Interviewer: The target is a bacterial four helix bundle protein: MDFRDLDVWNLSMDLVEDVYKVTKALPKSEMFGLIDQMRRASISIPSNIAEGNGRQHSREYINFLYIALGSLLELITQTELARRLDYISSEQSLLITEKCTTINKMLRALIRAIKKDRVR

The starting minibinder is: SKSSKLLEIALDALRKVLKNFKEIIEEIDEDDDDDDDDEDIEDVKKHLKKVLSRIPGMFARLLLKLGDDDAVDKLFAFFKRYLS

Backbone model:
């Protein structure tokens, strides 16, 4: 199965686009701080989904999905910080965090499905 | 104060993310795999801790701009205590 067929990968690519759009609102002094960190965290999510999907062993796939979950938690925290510092609006924050919530549910469901299919 | 409010925000955010991280670790540990390679699981945990370690750094940079070194120390002490 090609990772491009995964709903979670496609939604995470949409999340990257939203993060790049939203981080344009941050002050330029954050270019190598919060802007860079948010963009890197967002990219890491679809990257790890794709990398895991390409592995032969389901354990490796699960491991990459847990790494993607870690990056998702990082991005959620960074987005909340940006909102509390008034760098972004509540609406911009919600745009990101609604997708993060959906992706979190999808990643956990995918991990459970892979674990179920691990027959020896 | 401004730095006091930022520290409260930082500690609340850390508490929430560390709780979610702990839940992920518990899920990993509950994986009863008779083939298990404890090295692979420990590598995933190590990576997650490394990702998580970036979060106090974000807050520390902002607290340092406000000149509150004591708040930075409290932030890292909280983070280290949770991970120990």
């Amino acid at each position: 199965m090609d990772f491009r067929d995964l709903d979670v990968w496609n939604l995470s690519m949409d999340l990257v686009e939203d993060v790049y759009k939203v981080t344009k609102a941050l002050p330029k002094s954050e270019m190598f701080g919060l802007i860079d960190q948010m963009r890197r965290a967002s990219i890491s999510i679809p990257s790890n989904i794709a990398e895991g999907n390409g592995r032969q062993h389901s354990r490796e796939y699960i491991n990459f999905l847990y790494i993607a979950l870690g990056s998702l938690l990082e991005l959620i925290t960074q987005t909340e910080l940006a909102r509390r510092l008034d760098y972004i609006s509540s609406e911009q924050s919600l745009l990101i965090t609604e997708k993060c919530t959906t992706i979190n549910k999808m990643l956990r469901a995918l991990i459970r499905a892979i674990k179920k299919d691990r027959v020896r | 104060s401004k730095s006091s409010k930022l520290l409260e925000i930082a500690l609340d955010a850390l508490r929430k993310v560390l709780k979610n991280f702990k839940e992920i670790i518990e899920e990993i540990d509950e994986d009863d795999d008779d083939d298990d390679d404890d090295e692979d699981i420990e590598d995933v945990k190590k990576h997650l801790k490394k990702v998580l370690s970036r979060i106090p750094g974000m807050f520390a940079r902002l607290l340092l701009k406000l000149g509150d070194d004591d708040a930075v120390d409290k932030l890292f002490a909280f983070f280290k205590r949770y991970l120990s």

Designer: All structures and changes in binding described here are predictions, not measurements.

Interviewer: What does D40->L + V44->T do in the binder's second helix?

Designer: D40 only grazes target N63, while V44 rests against it. Computed binding goes up, and this mutant becomes the reference. T44 keeps the contact and adds a hydrogen bond to N63, L40 brushes target R59 and N63, and binder D36 gains a salt bridge to R59. Threonine's hydroxyl plausibly suits the asparagine amide, but the credit belongs to both changes together.

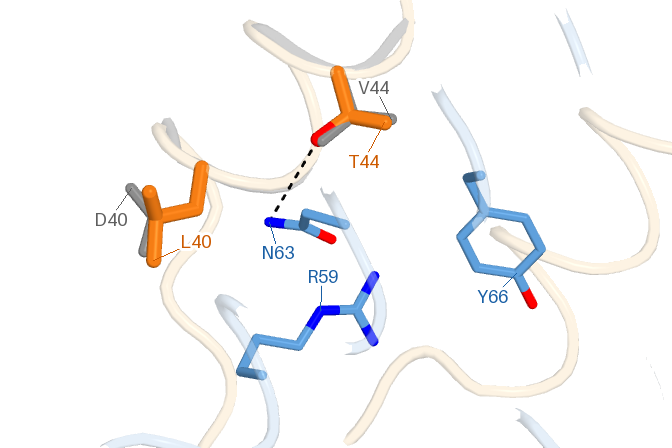
D40->L + V44->T near target R59, N63 and Y66, with old side chains gray, new ones orange and target residues blue. Dashes in these pictures mark polar contacts in a single prediction; some don't hold up in repeat predictions, and the text doesn't count them.

Interviewer: What about L62->F, farther along that helix?

Designer: L62 leans on target L85. The change is predicted to strengthen binding and joins the reference. F62 keeps L85 and also reaches target E30, L34, L81 and Y87. The larger ring probably fills a mostly hydrophobic patch that leucine covers only in part.

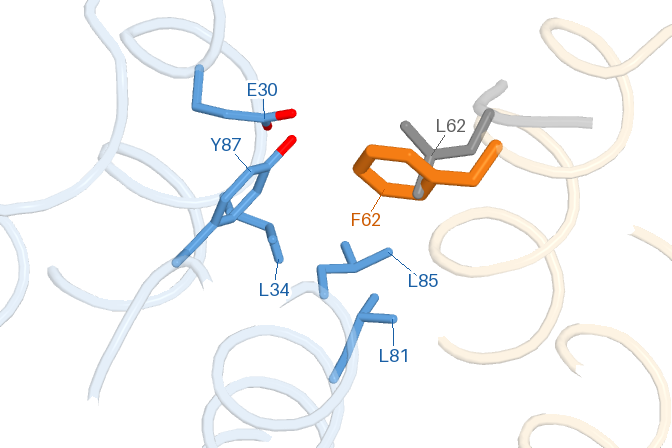
L62->F among target E30, L34, L81, L85 and Y87.

Interviewer: How does F21->I + F59->Y fare?

Designer: Binder F21, in the first helix, lies against target G70 and L73, and F59, in the second, against target T77 and L81. Computed binding drops sharply, so the reference stays. I21 keeps only L73, and Y59 only T77. Isoleucine may fail to fill the space over the glycine, and tyrosine's hydroxyl may fit poorly beside the leucine, but their effects cannot be separated here.

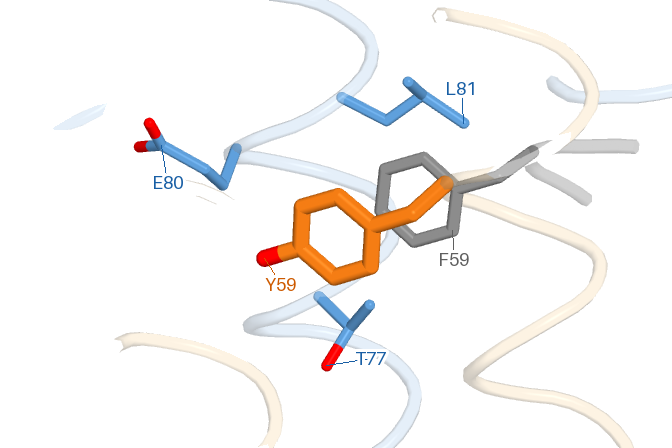
F59->Y beside target T77, E80 and L81.

Interviewer: And I24->Q, in the first helix?

Designer: I24 sits against the ring of target Y66. The change is predicted to be very harmful and is discarded. Q24 touches target L69 instead, and binder F21 loses target G70. A polar amide is probably a poor substitute for a hydrocarbon side chain against that aromatic surface.

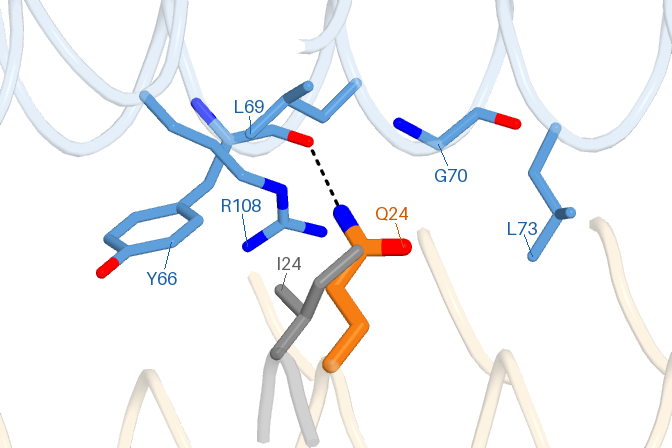
I24->Q with target Y66, L69, G70 and L73.

Interviewer: What happens with L48->F + M58->L, both in the second helix?

Designer: L48 lightly brushes target Y66, I67 and G70, and M58 contacts target Q78. The calculation strongly disfavors the pair, and neither is kept. F48 settles on G70, while L58 touches target Q37 and Q78. Elsewhere, binder F21 loses G70 and binder F62 loses target L34. The new ring may compete with F21 for the same space, though the branched leucine could also be responsible.

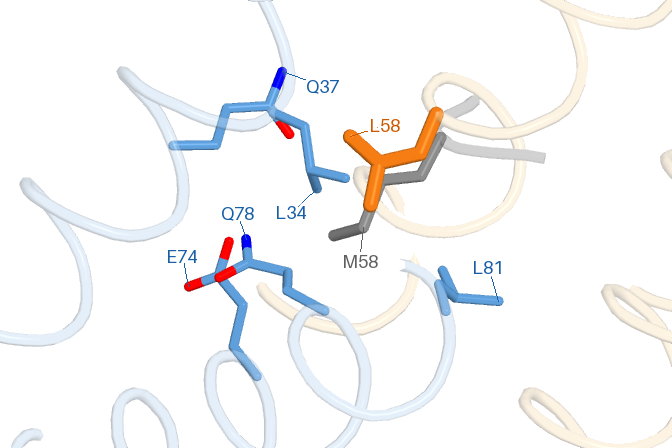
M58->L near target L34, Q37, Q78 and L81.

Interviewer: What comes of I9->V + R61->F?

Designer: I9, in the first helix, touches target R84, and R61, in the second, forms a salt bridge with target E30. This mutant is predicted to weaken binding and is set aside. V9 still meets R84, but F61 finds no lasting contact with the target. The lost charge pair is the likelier cause, although neither change is isolated.

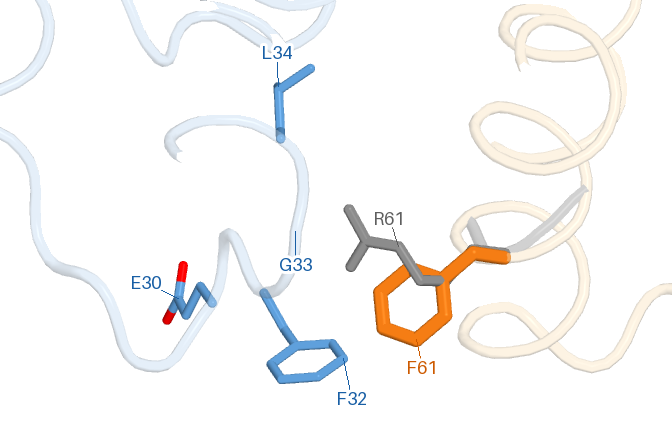
R61->F near target E30, F32, G33 and L34.

Interviewer: And if the changes are F59->Y + R61->L?

Designer: In the reference, F59 covers target T77 and L81, and R61 pairs with target E30. Computed binding goes far down, leaving the reference in place. Y59 only skims L81, L61 has no stable partner, and binder F62 again loses target L34. Binder M58, F62 and K65 pick up other contacts, but these apparently cannot offset the disturbed packing and the missing salt bridge.

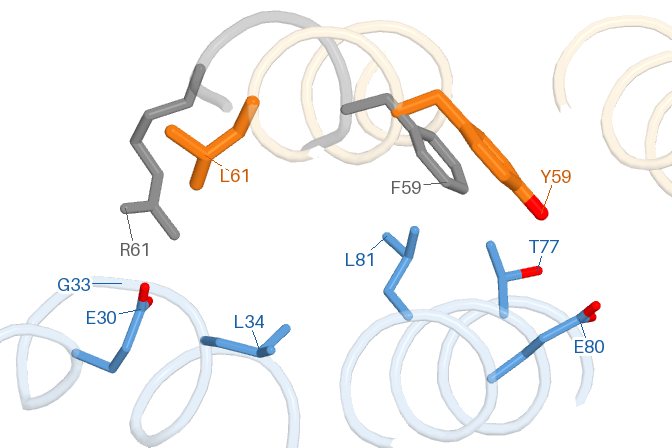
F59->Y + R61->L with target E30, L34, T77 and L81.

Interviewer: How about D12->S + L40->I?

Designer: D12, in the first helix, makes a salt bridge to target R84, and L40 now lies along target E60 and N63. The pair is predicted to be neutral and is not adopted. S12 has no persistent contact, while I40 keeps the partners leucine has. This suggests that the bridge to R84 is dispensable and that either aliphatic side chain can serve at binder position 40, unless opposing effects cancel.

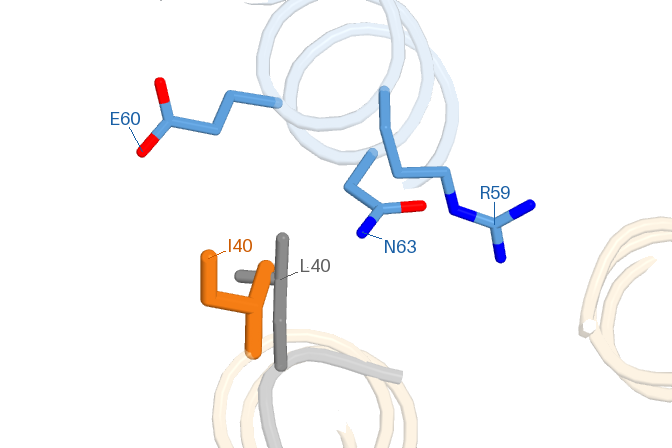
L40->I beside target R59, E60 and N63.

Interviewer: What does the calculation make of L6->Y + F59->Y?

Designer: L6, early in the first helix, hardly reaches target L85, and F59 rests on target T77 and L81. The mutant is predicted to be strongly deleterious and is dropped. Y6 makes no lasting contact. Y59 retains T77 and L81 this time, yet binder F62 loses target L34 and Y87. Every mutant containing F59->Y fares much worse, so I suspect the hydroxyl unsettles this hydrophobic region, though that change never appears alone.

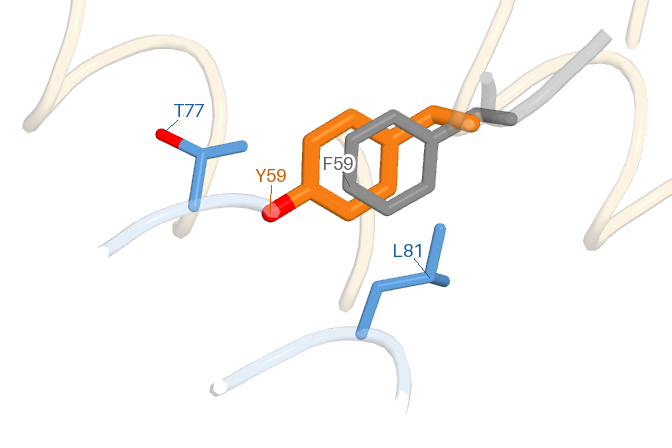
F59->Y against target T77 and L81.

Interviewer: What about I24->F?

Designer: Here again the isoleucine starts against target Y66. The change is predicted to weaken binding greatly, so I24 stays. F24 touches both Y66 and target L69, but binder N20 loses target L73, and contacts rearrange as far away as target R84. The ring may be bulky enough to shift the binder. Taken with the glutamine result, this suggests the site needs a side chain that is compact as well as hydrophobic.

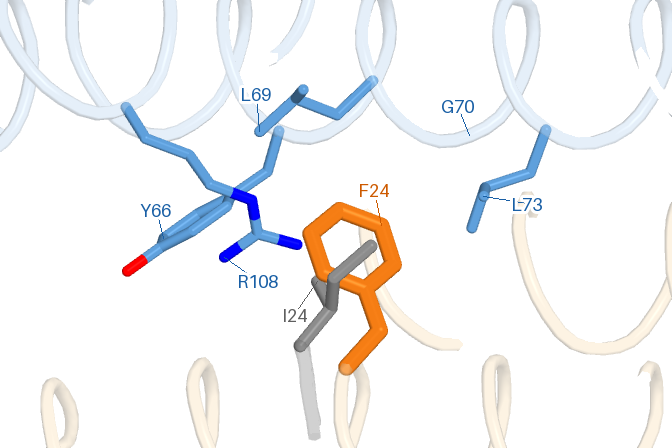
I24->F with target Y66, L69, G70 and L73.

Interviewer: How does I9->S compare with the reference?

Designer: I9 lies against the side chain of target R84. Computed binding is essentially unchanged, and the reference keeps isoleucine. S9 hydrogen bonds to R84, binder D12 loses its salt bridge there, and binder K65 gains one with target E30. Arginine offers both a hydrocarbon stem and a polar tip, which may be why either kind of neighbor is tolerated.

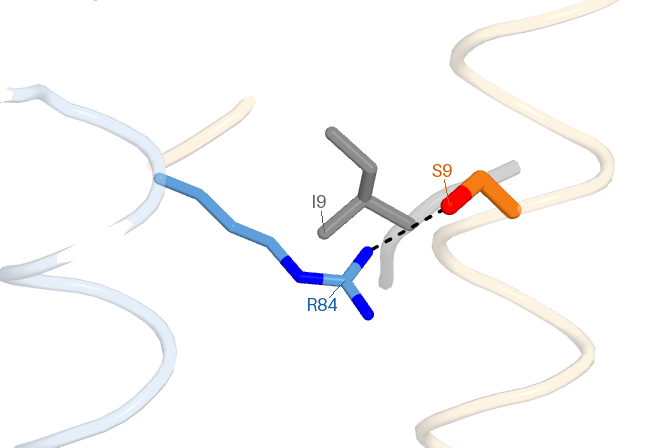
I9->S next to target R84.

Interviewer: And R61->K?

Designer: R61 supplies the positive charge opposite target E30. The swap is predicted to be harmless, with no clear gain, so it is not carried forward. K61 preserves the salt bridge, although binder F62 loses target L34. Since the mutants with phenylalanine or leucine here both fare worse, charge probably matters more than exact shape, with the caution that each of those carries another change.

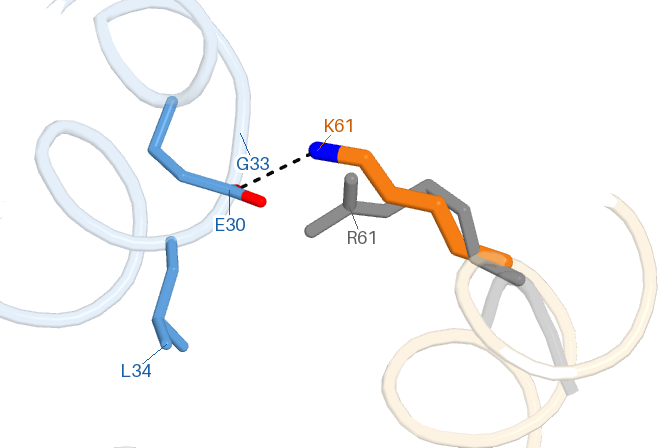
R61->K near target E30, G33 and L34.

Interviewer: What is the effect of M58->Q?

Designer: M58 nestles against target Q78. Computed binding falls steeply, and methionine is retained. Q58 still touches Q78 and even adds a hydrogen bond to target E74, while binder L40 loses target N63 and binder D12 loses target R84. The new bond may not repay the cost of taking an amide out of water. The earlier mutant with leucine here also fares badly, so methionine's flexibility may count alongside its nonpolar character.

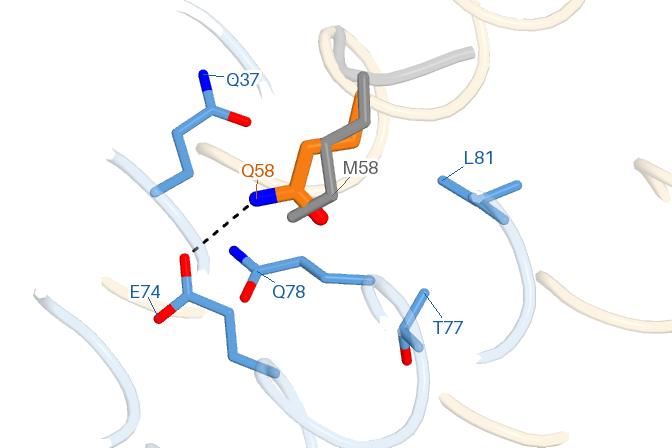
M58->Q among target Q37, E74, T77, Q78 and L81.

Interviewer: Where does L40->K lead?

Designer: L40 contacts target E60 and N63. Lysine is disfavored by the calculation, and the reference holds. K40 forms a salt bridge with E60 but gives up the packing against N63. An exposed charge pair may be worth less than that packing, especially with the positive target R59 nearby. That fits the neutral mutant containing isoleucine here.

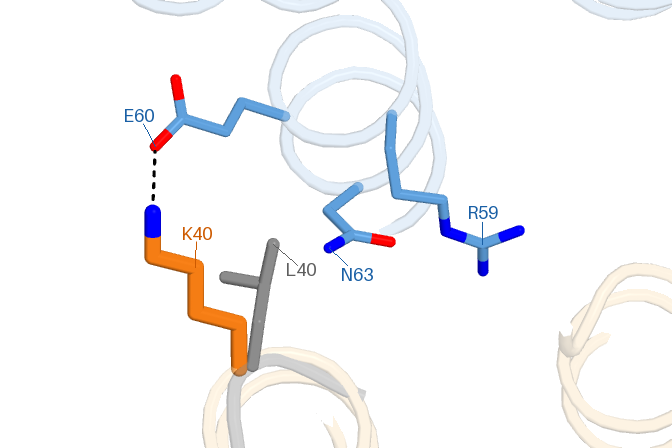
L40->K beside target R59, E60 and N63.

Interviewer: What happens with F62->W?

Designer: F62 spans target E30, L34, L81, L85 and Y87. The change is predicted to be harmful, so phenylalanine remains. W62 keeps L81 and L85 and reaches target R84, but leaves E30, L34 and Y87. Tryptophan seems too large to sit the same way, whereas leucine seems too small to cover the patch.

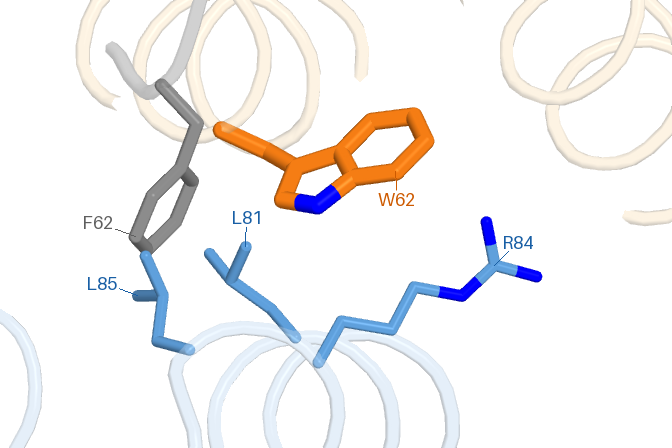
F62->W near target L81, R84 and L85, with the old binder overlaid on the new pose.

Interviewer: And N20->Q, in the first helix?

Designer: N20 touches target L73. The change is predicted to be beneficial, and this mutant becomes the reference. Q20 touches the same leucine, so the contacts do not explain the gain. Its extra methylene might simply let it lie more comfortably there.

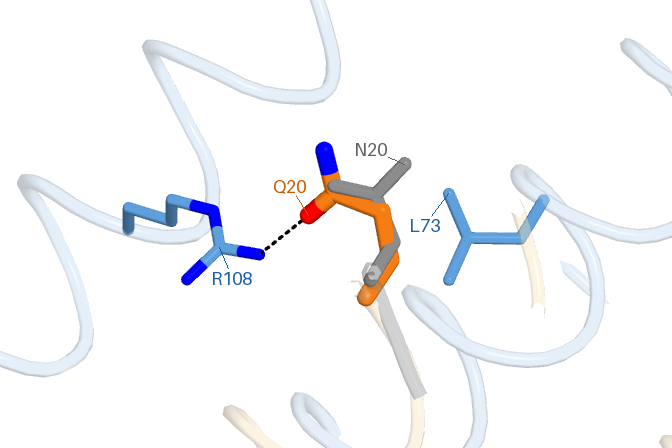
N20->Q with target L73 and R108.

Interviewer: Which design is best overall?

Designer: The one carrying N20->Q + D40->L + V44->T + L62->F. Its computed binding is far stronger than that of the starting design, and its interface is predicted with confidence.

Its sequence is: SKSSKLLEIALDALRKVLKQFKEIIEEIDEDDDDDDDDELIEDTKKHLKKVLSRIPGMFARFLLKLGDDDAVDKLFAFFKRYLS

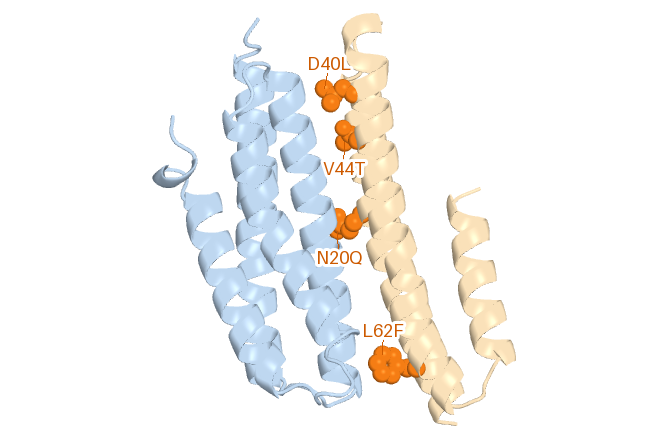
The whole final complex, with the target pale blue, the binder pale orange and the side chains that differ from the start as orange spheres.

Interviewer: So what does this target want from a binder?

Designer: The predictions favor two helices presenting closely fitted nonpolar side chains. On the first, that means F21 over target G70 and L73, and a compact I24 against target Y66. On the second, it means a flexible M58 on target Q78, F59 on target T77 and L81, and F62 in the patch around target L34, L81, L85 and Y87. The evidence is most direct for binder positions 24, 58 and 62, where single changes isolate the effect.

Around that core, they favor glutamine at binder position 20, an aliphatic residue at 40 together with threonine at 44 near target N63, and a positive charge at 61 facing target E30. Binder E27, D31 and R54 form salt bridges with target R108, K115 and E74, respectively, but their importance is untested. Binder positions 9 and 12, beside target R84, appear tolerant.

The predictions argue against glutamine at binder positions 24 or 58, oversized rings at 24 or 62, lysine at 40 and, probably, tyrosine at 59. In these models, a new hydrogen bond or salt bridge is no assurance of a gain when it replaces a well-fitted nonpolar side chain.